# An antibody against a helical face of S-adenosylmethionine decarboxylase

How do you grip a surface that is greasy and charged at the same time? Our site lies mainly on helices, where phenylalanine, leucine and valine sit beside amides, acids and a lysine. A binder has to cover the hydrocarbon while offering partners to the polar groups from which it strips water.

The target is S-adenosylmethionine decarboxylase proenzyme from an unclassified Paenibacillus, and the binder is an antibody Fv. Every structure here is predicted, and every change in binding is computed from those structures rather than measured.

Here is the target sequence: MQYSTFGRHTVVDVWGVDSSFLDNVDFLQLIMVNAAEKSSATVLSVIHKKFIPSGCSILVLLSESHLSIHTYPEEDFAAIDCYTCGKRVDPKIAIDYLVDILKPQKMYTKTLVRGSNEIVVLD

And here is the starting design: VH: DVKLQESGGGSVKLGGSLKLSCVVSGFTFSEFRMSWVRQTPEKRLELVAVISDDGSEKYYPDNVKGRFTISRDNAENTLYLQMSSLKSEDTALYYCARSYYYLPALDYWGQGTSVTVSS VL: DIQLTQSPASLAVSLGQRATISCRASQSVSYRGVDYMHWYQHKPGQPPKLLIKYADILHSGVPARFSGSGSGTDFTLNIHPVEEEDTATYYCQHSKGLPMTFGGGTKLEIK

Here is the predicted structure of the unmutated complex.
């Protein structure tokens, strides 16, 4: 694959998610890895931190960059972002997988195009 | 390269004992859940035992519970299966297999070691 | 325990055609939108090889001619186009809970 500076960075806020999902670090790691692989990304490593009294952060390092989630079960909320370099792996595929499982009541998303003269926001 | 190699199989009489080993390389053993799976002469695959990455949790199906013990030595990159009170239905090809502790799919398997239980 | 029934027990498929293998679970292997069903290829004298995980996710390094589908209790493995090296026995396996169990296998031959 020929290297390029082009990348897509999708950020997502999900609200109204079942708090039992957001406090289950093992289940979240499973769906994060599955989401990345569903998008045809290659998972290199997974790092997590479970917080007291609740919530976690999970970072999935990809050959194509990363996928992350930070959860706030007490607010039924999680922040998700996926950055992939190149055009082959689309962050939307990974995000859609997670959203379909988490079933938020409300979500907000933005996609940024990076690696050119400016950062372009796609709505 | 991920490699799993079983050993310790052989012929044993009913009621006997045998200890299987699985030596691994090419990955950080202490990060992985391990399983023993056997293939019967009828070519069916059956779970035999599961052990968590740090060895603190173990599972056995009812047909082997009390007779088999799974264990691991993370410093020596070795998985074990101690079998006792062996029955004819324990005759099989025994595989070790790994999974991430949060992803239960068995992504790499060994070549297997053969166990024959005879009267 | 969840029992898995594979069909057919064996099939012969011409080179380049499609092979379709079914797996039916005695109860749902879905939990919160994830289907805990996996497919393995097993050639005699070789270790079993993971092909498909969680119903439809292709394992790293597996050719795109393999695909999986289904949900709940009914799952399918497809191979298209079938190649010579695909001669093997294929097993489904669930990991919804313990004990995880396997289907009885489907032997694929290239005619």
């Amino acid at each position: 694959m020929q290297y390029s500076t082009f990348g897509r960075h999708t950020v997502v806020d999900v609200w109204g998610v079942d708090s039992s999902f957001l406090d289950n670090v093992d289940f979240l790691q499973l769906i994060m890895v599955n989401a990345a692989e569903k998008s045809s990304a290659t998972v290199l490593s997974v790092i997590h931190k479970k917080f007291i009294p609740s919530g976690c952060s999970i970072l999935v390092l990809l050959s194509e960059s990363h996928l992350s989630i930070h959860t706030y079960p007490e607010e039924d909320f999680a922040a998700i972002d996926c950055y992939t370099c190149g055009k082959r792996v689309d962050p939307k595929i990974a995000i859609d997988y997670l959203v379909d499982i988490l079933k938020p009541q409300k979500m907000y998303t933005k996609t940024l195009v990076r690696g050119s003269n400016e950062i372009v926001v796609l709505d | 390269d991920v490699k799993l190699q079983e050993s310790g199989g052989g012929s044993v009489k009913l009621g006997g004992s045998l200890k299987l080993s699985c030596v691994v390389s090419g990955f950080t053993f202490s990060e992985f859940r391990m399983s023993w799976v056997r293939q019967t002469p009828e070519k069916r695959l059956e779970l035999v035992a599961v052990i968590s990455d740090d060895g603190s949790e173990k599972y056995y199906p009812d047909n082997v519970k009390g007779r088999f013990t799974i264990s691991r030595d993370n410093a020596e990159n070795t998985l074990y299966l101690q079998m006792s009170s062996l029955k004819s239905e324990d005759t099989a090809l025994y595989y070790c297999a790994r999974s991430y502790y949060y992803l239960p799919a068995l992504d790499y398997w060994g070549q297997g070691t053969s166990v024959t239980v005879s009267s | 325990d969840i029992q898995l029934t594979q069909s057919p027990a064996s099939l012969a498929v011409s080179l380049g055609q499609r092979a379709t293998i079914s797996c039916r679970a005695s109860q749902s292997v879905s939990y919160r939108g994830v289907d805990y069903m996996h497919w393995y290829q097993h050639k005699p004298g070789q270790p079993p090889k993971l092909l498909i995980k969680y119903a439809d996710i292709l394992h790293s390094g597996v050719p795109a001619r393999f695909s999986g589908s289904g949900s709940g209790t009914d799952f399918t493995l497809n191979i298209h186009p079938v190649e010579e090296e695909d001669t093997a026995t294929y097993y489904c396996q669930h990991s919804k809970g313990l004990p995880m169990t396997f289907g009885g296998g489907t032997k694929l031959e290239i005619k």

Numbering runs sequentially along each chain, without a standard antibody scheme. Antibody residues are labelled heavy-chain or light-chain, and each mutant is compared with the working design, the best one so far.

At the start, heavy-chain CDR-H3 lies against the target's D26, Q29, L30 and V33. Light-chain CDR-L1 covers the target's F21, F27 and L30, while CDR-L2 extends along N34, E37 and K38.

## The light chain along the helix

Introducing light-chain Y36D is predicted to lower binding. This CDR-L1 tyrosine rests against the target's L30, whereas the aspartate finds no lasting contact. A short, charged side chain is a poor cover for leucine, which probably explains the loss. Light-chain Y31 picks up the target's F27, apparently without making up the difference, so we keep the tyrosine.

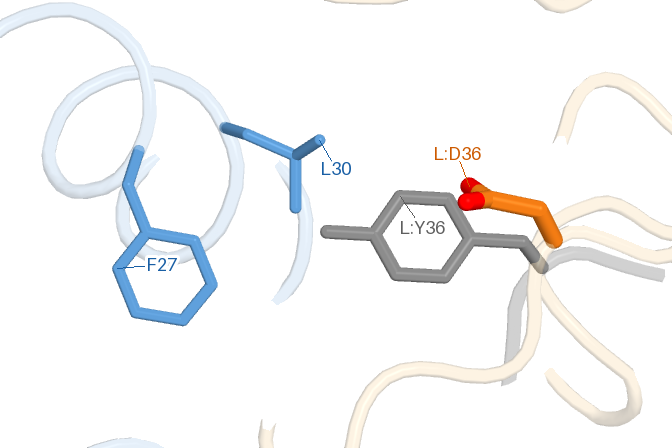
Light-chain Y36D near the target's F27 and L30, with the old side chain in gray, the new one in orange and target residues in blue. Here and below, any dashes link polar atoms that lie close in one sampled model; only those that persist from model to model count as bonds in the text.

For light-chain I57P, the computed effect on binding is strongly unfavorable. The isoleucine, in CDR-L2, lies against the target's N34, E37 and Y97. With proline, the antibody cannot be placed reliably on the target. Proline has less reach and restricts the backbone, and either could matter here.

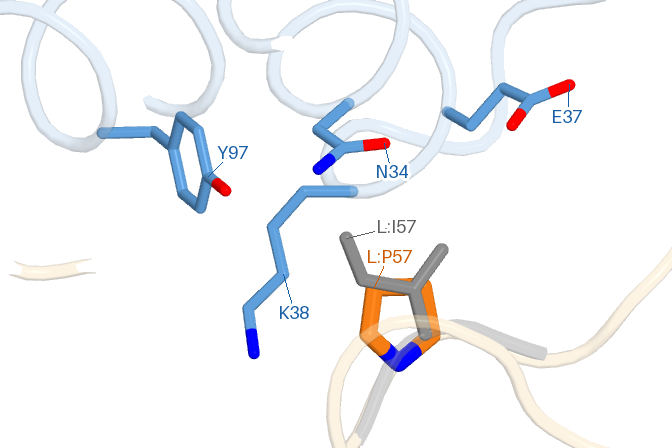
Light-chain I57P, laid onto the earlier design's pose, beside the target's N34, E37, K38 and Y97.

With heavy-chain L103I + light-chain Y36S + light-chain I57E, the antibody likely ranks far below the working design as a binder. The original side chains cover the target's L30 and V33 and the patch around N34, and the mutant has no dependable pose. Serine gives up a ring, and glutamate would bring negative charge near the target's E37. Both are plausible costs, but we cannot separate the edits. The starting design stands.

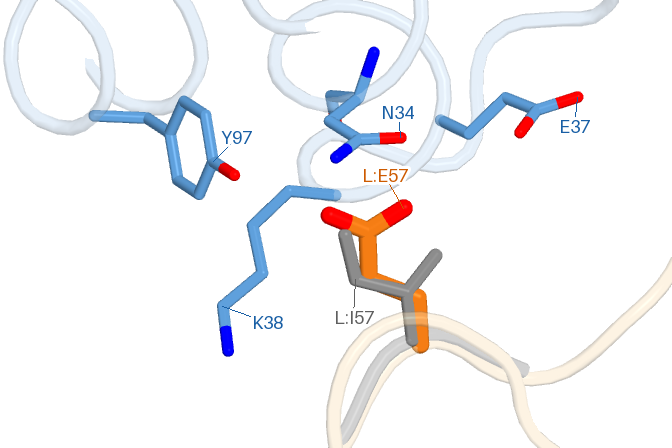
Light-chain I57E, laid onto the earlier design's pose, with the target's N34, E37, K38 and Y97.

## The periphery and CDR-H3

Introducing heavy-chain D53T + light-chain H59Q is expected to raise binding. These positions are in CDR-H2 and CDR-L2, and neither makes steady contact with the target before or after, so the contacts do not explain the gain. Both edits enter the working design.

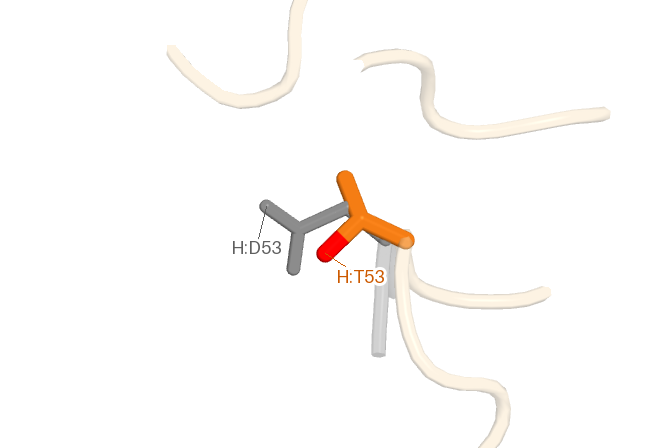
Heavy-chain D53T, with no target residue close enough to be drawn.

For heavy-chain T53D + Y101P + L103F, the predicted effect is very unfavorable. The first edit restores the aspartate, still away from the target. In CDR-H3, heavy-chain Y101 lies on the target's D26 and hydrogen-bonds to Q29, and proline does neither. Phenylalanine at 103 still covers the target's L30 and V33, but light-chain V34 loses touch with L30. Losing the tyrosine is a reasonable suspect, although any of these edits could contribute.

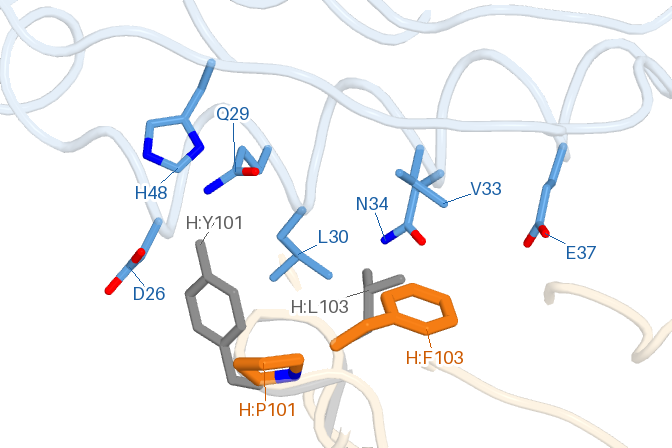
Heavy-chain L103F and Y101P, with target residues including D26, Q29, L30 and V33.

With heavy-chain L103F + light-chain Y36N + light-chain Y54F, the antibody is predicted to fall well below the working design. Notice that all the original side chains meet the target's L30, with light-chain Y54 also touching N34. The mutant adds bulk on one side of that leucine and removes a ring and a hydroxyl on others. No reliable pose emerges, perhaps because so much of the leucine's surroundings changes at once.

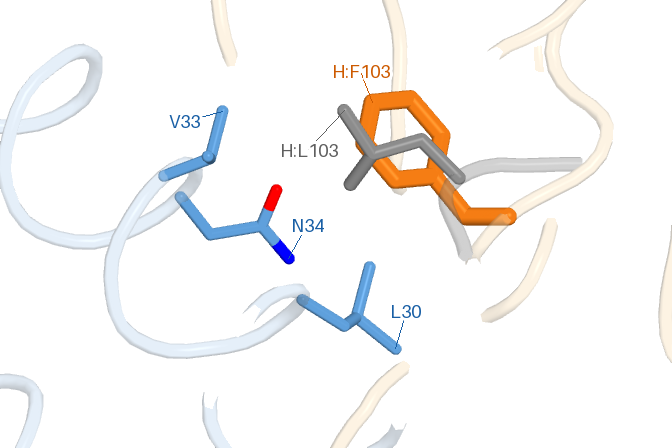
Heavy-chain L103F beside the target's L30, V33 and N34.

Introducing heavy-chain L103W + light-chain V34W is expected to lower binding sharply. The leucine sits on the target's L30 and V33, and the valine on F27 and L30. With tryptophan at both positions, the placement becomes uncertain. Hydrophobic side chains have to fit as well as be greasy, and these rings may be too large together. We keep the working design.

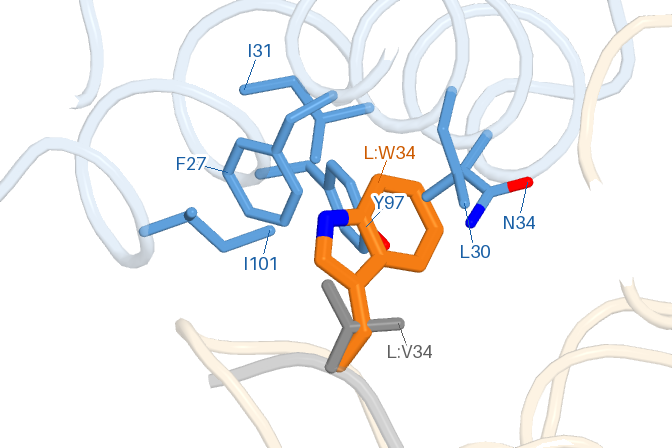
Light-chain V34W, laid onto the earlier design's pose, among target residues including F27, L30 and I31.

## The CDR-L1 loop and its neighbors

For heavy-chain Y102R + light-chain R32F + light-chain I57V, the modelled effect on binding is heavily unfavorable. The tyrosine contacts the target's D26 and Q29, and the isoleucine N34 and E37. Light-chain R32 does two kinds of work, hydrogen-bonding to the target's S20 while lying against F21 and F27. Phenylalanine could supply packing but has no side-chain donor, and valine shortens the reach at 57. The mutant yields no trustworthy pose, so these remain possible reasons.

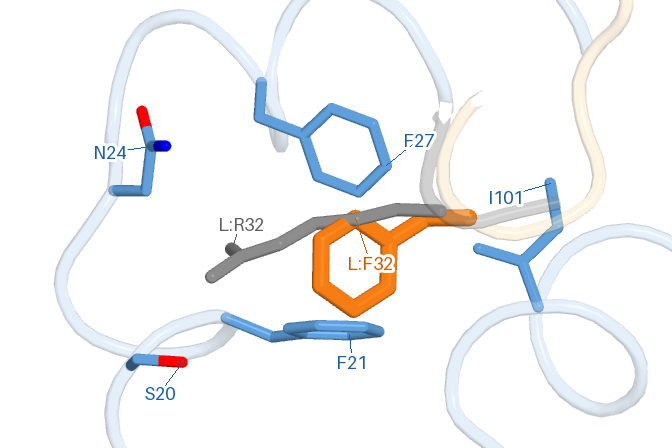
Light-chain R32F, laid onto the earlier design's pose, near the target's S20, F21 and F27.

With light-chain G33I + I57Y, the antibody likely ranks far beneath the working design as a binder. The glycine only grazes the target's I101, and the isoleucine rests on N34 and E37. Both edits add bulk, and replacing glycine also limits the shapes CDR-L1 can take. Crowding or loop strain could be why no dependable pose is found. Neither edit is kept.

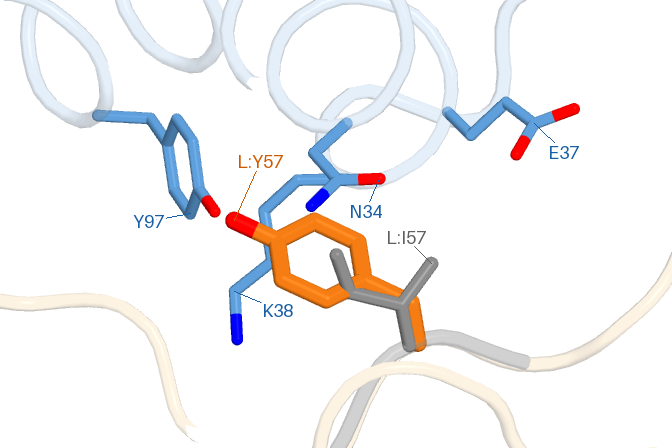
Light-chain I57Y, laid onto the earlier design's pose, beside the target's N34, E37, K38 and Y97.

## Around the target's N34, E37 and K38

Introducing heavy-chain Y100F + heavy-chain L103Q + light-chain L98R is predicted to raise binding. Heavy-chain position 100 and light-chain position 98, in CDR-L3, make no steady target contact in either form. At heavy-chain 103, leucine covers the target's L30 and V33. Glutamine keeps the L30 contact and adds hydrogen bonds to N34 and E37, so its stem meets hydrocarbon while its amide meets polar partners.

The neighbors shift too. Heavy-chain Y102 gains the target's V33 and light-chain Y31 gains F27, while heavy-chain Y101 and Y102 leave D26 and light-chain V34 leaves L30. Glutamine is an attractive explanation for the gain, but it is not tested alone. All three edits are carried forward.

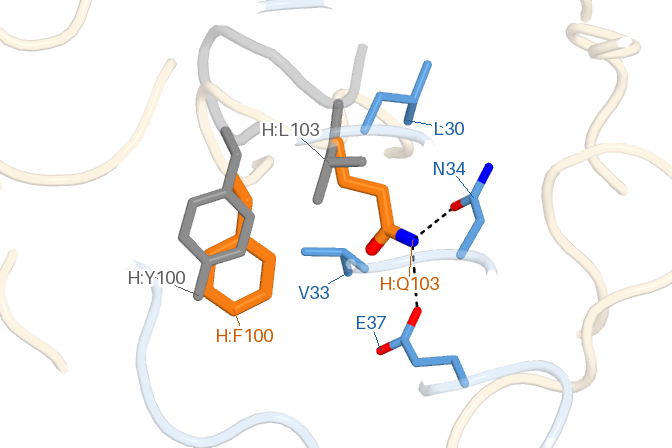
Heavy-chain L103Q and Y100F, with the target's L30, V33, N34 and E37.

For light-chain D56P, the predicted effect is markedly unfavorable. This CDR-L2 aspartate forms a salt bridge with the target's K38, and proline holds no steady contact. The edit removes a charge, but it also removes the backbone NH and constrains the loop, so this mutant alone cannot tell us which matters.

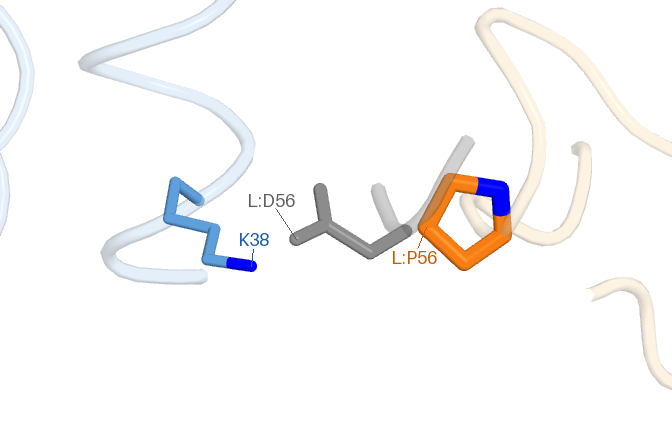
Light-chain D56P beside the target's K38.

With light-chain D56N, the antibody likely ranks alongside the working design as a binder. The salt bridge gives way to a backbone hydrogen bond with the target's K38. The charge therefore seems dispensable, and proline's cost more probably comes from losing polar contact altogether or distorting the loop. With no clear gain, the aspartate stays.

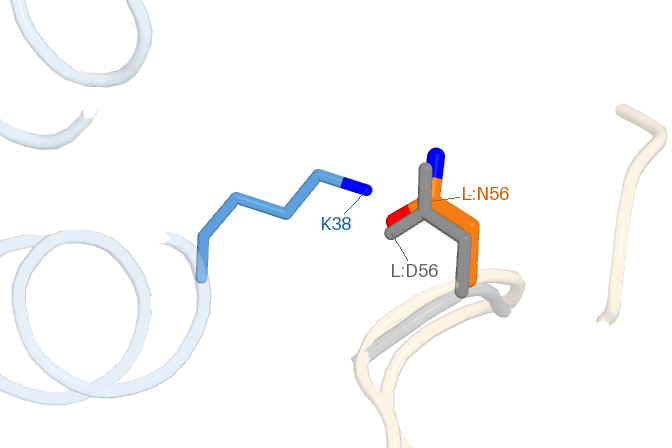
Light-chain D56N beside the target's K38.

## The aromatic contacts and the outer loops

Introducing heavy-chain Y101S + heavy-chain Y102M + light-chain K53R is expected to lower binding greatly. In the working design, heavy-chain Y101 just brushes the target's Q29 and H48, while Y102 lies on V33 and V46. Light-chain K53, a framework residue, forms a salt bridge with the target's E37. The mutant cannot be placed with confidence. Removing both rings may undermine CDR-H3, and arginine keeps lysine's charge but changes its geometry.

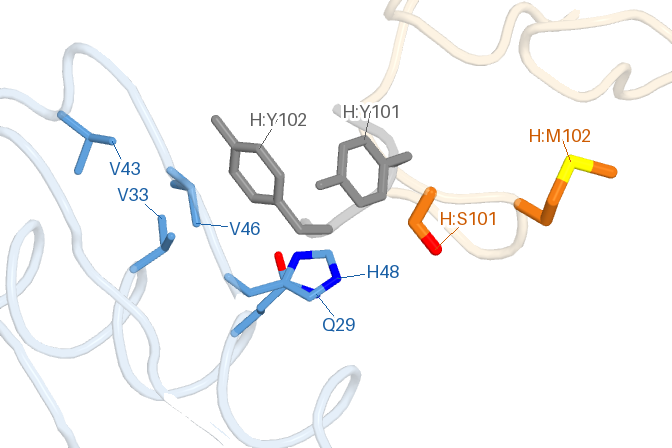
Heavy-chain Y102M and Y101S, laid onto the earlier design's pose, near the target's Q29, V33, V46 and H48.

For heavy-chain Y101Q + light-chain Y54W, the computed effect on binding is strongly unfavorable. Glutamine loses the tyrosine's slight contact with the target's Q29 and H48. Tryptophan keeps the packing on L30 and N34 and even adds a hydrogen bond to N34, but heavy-chain Q103 comes away from L30. The larger ring may disturb its neighbor, or heavy-chain Y101 may support its loop. A new hydrogen bond does not guarantee a better design, and we keep both tyrosines.

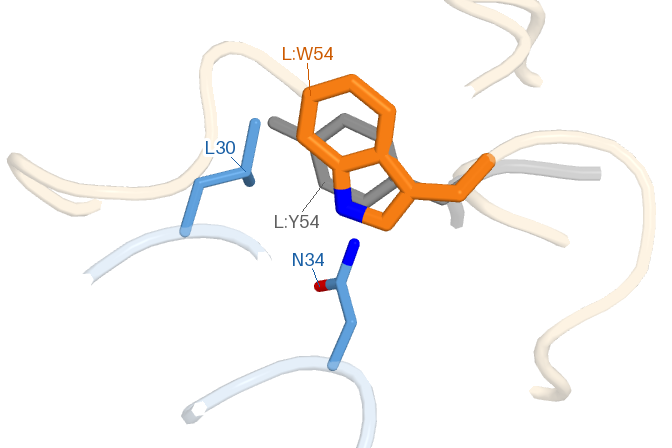
Light-chain Y54W against the target's L30 and N34.

With heavy-chain R33Q, the antibody likely ranks above the working design as a binder. Neither side chain at this CDR-H1 position makes steady contact with the target. The edit stands alone, so it earns the credit, but the contacts offer no mechanism. An effect on overall charge or loop shape is conceivable. We keep the glutamine.

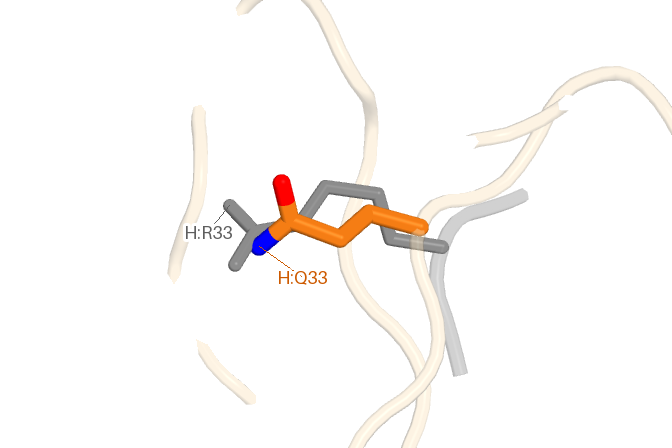
Heavy-chain R33Q, with no target residue near enough to be drawn.

## What this surface asks for

The best design carries heavy-chain R33Q + D53T + Y100F + L103Q and light-chain H59Q + L98R. It is predicted to bind far better than the start, with a confidently modelled interface.

Here is its sequence: VH: DVKLQESGGGSVKLGGSLKLSCVVSGFTFSEFQMSWVRQTPEKRLELVAVISTDGSEKYYPDNVKGRFTISRDNAENTLYLQMSSLKSEDTALYYCARSFYYQPALDYWGQGTSVTVSS VL: DIQLTQSPASLAVSLGQRATISCRASQSVSYRGVDYMHWYQHKPGQPPKLLIKYADILQSGVPARFSGSGSGTDFTLNIHPVEEEDTATYYCQHSKGRPMTFGGGTKLEIK

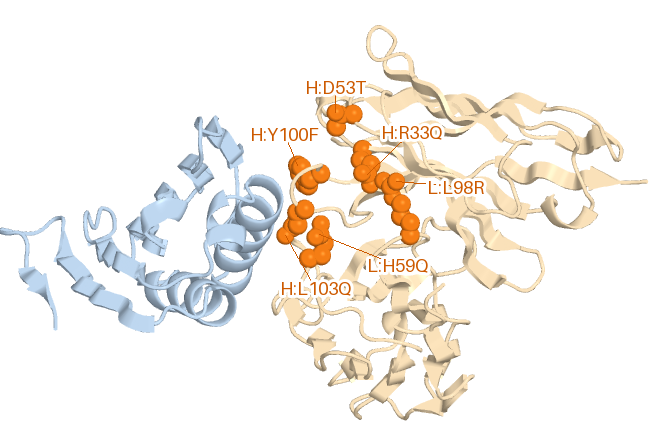
The whole final complex, with the target in pale blue, the binder in pale orange and side chains that differ from the start as orange spheres.

The predictions favor a fitted cover for the target's F27, L30 and V33. Light-chain Y31 and V34 meet F27, light-chain Y36 and Y54 meet L30, and heavy-chain Y102 spans Q29, V33 and V46. At heavy-chain 103, the favored design has a glutamine, which packs on L30 and V33 while hydrogen-bonding to N34 and E37.

Around that center, they favor side chains that match the polar rim. Heavy-chain Y101 hydrogen-bonds to the target's Q29, and light-chain R32 bonds to S20 while covering F21 and F27. Light-chain K53 supplies a positive partner for E37, light-chain I57 packs along N34 and E37, and either aspartate or asparagine at light-chain 56 suits K38.

They argue against proline at light-chain 56 or 57 and aspartate at light-chain 36. Less directly, since those edits come in combinations, they discourage larger rings around the target's L30 and removal of the tyrosine at heavy-chain 101 or 102. They favor preserving this packing while exploring positions outside it, where all but one of the retained edits lie.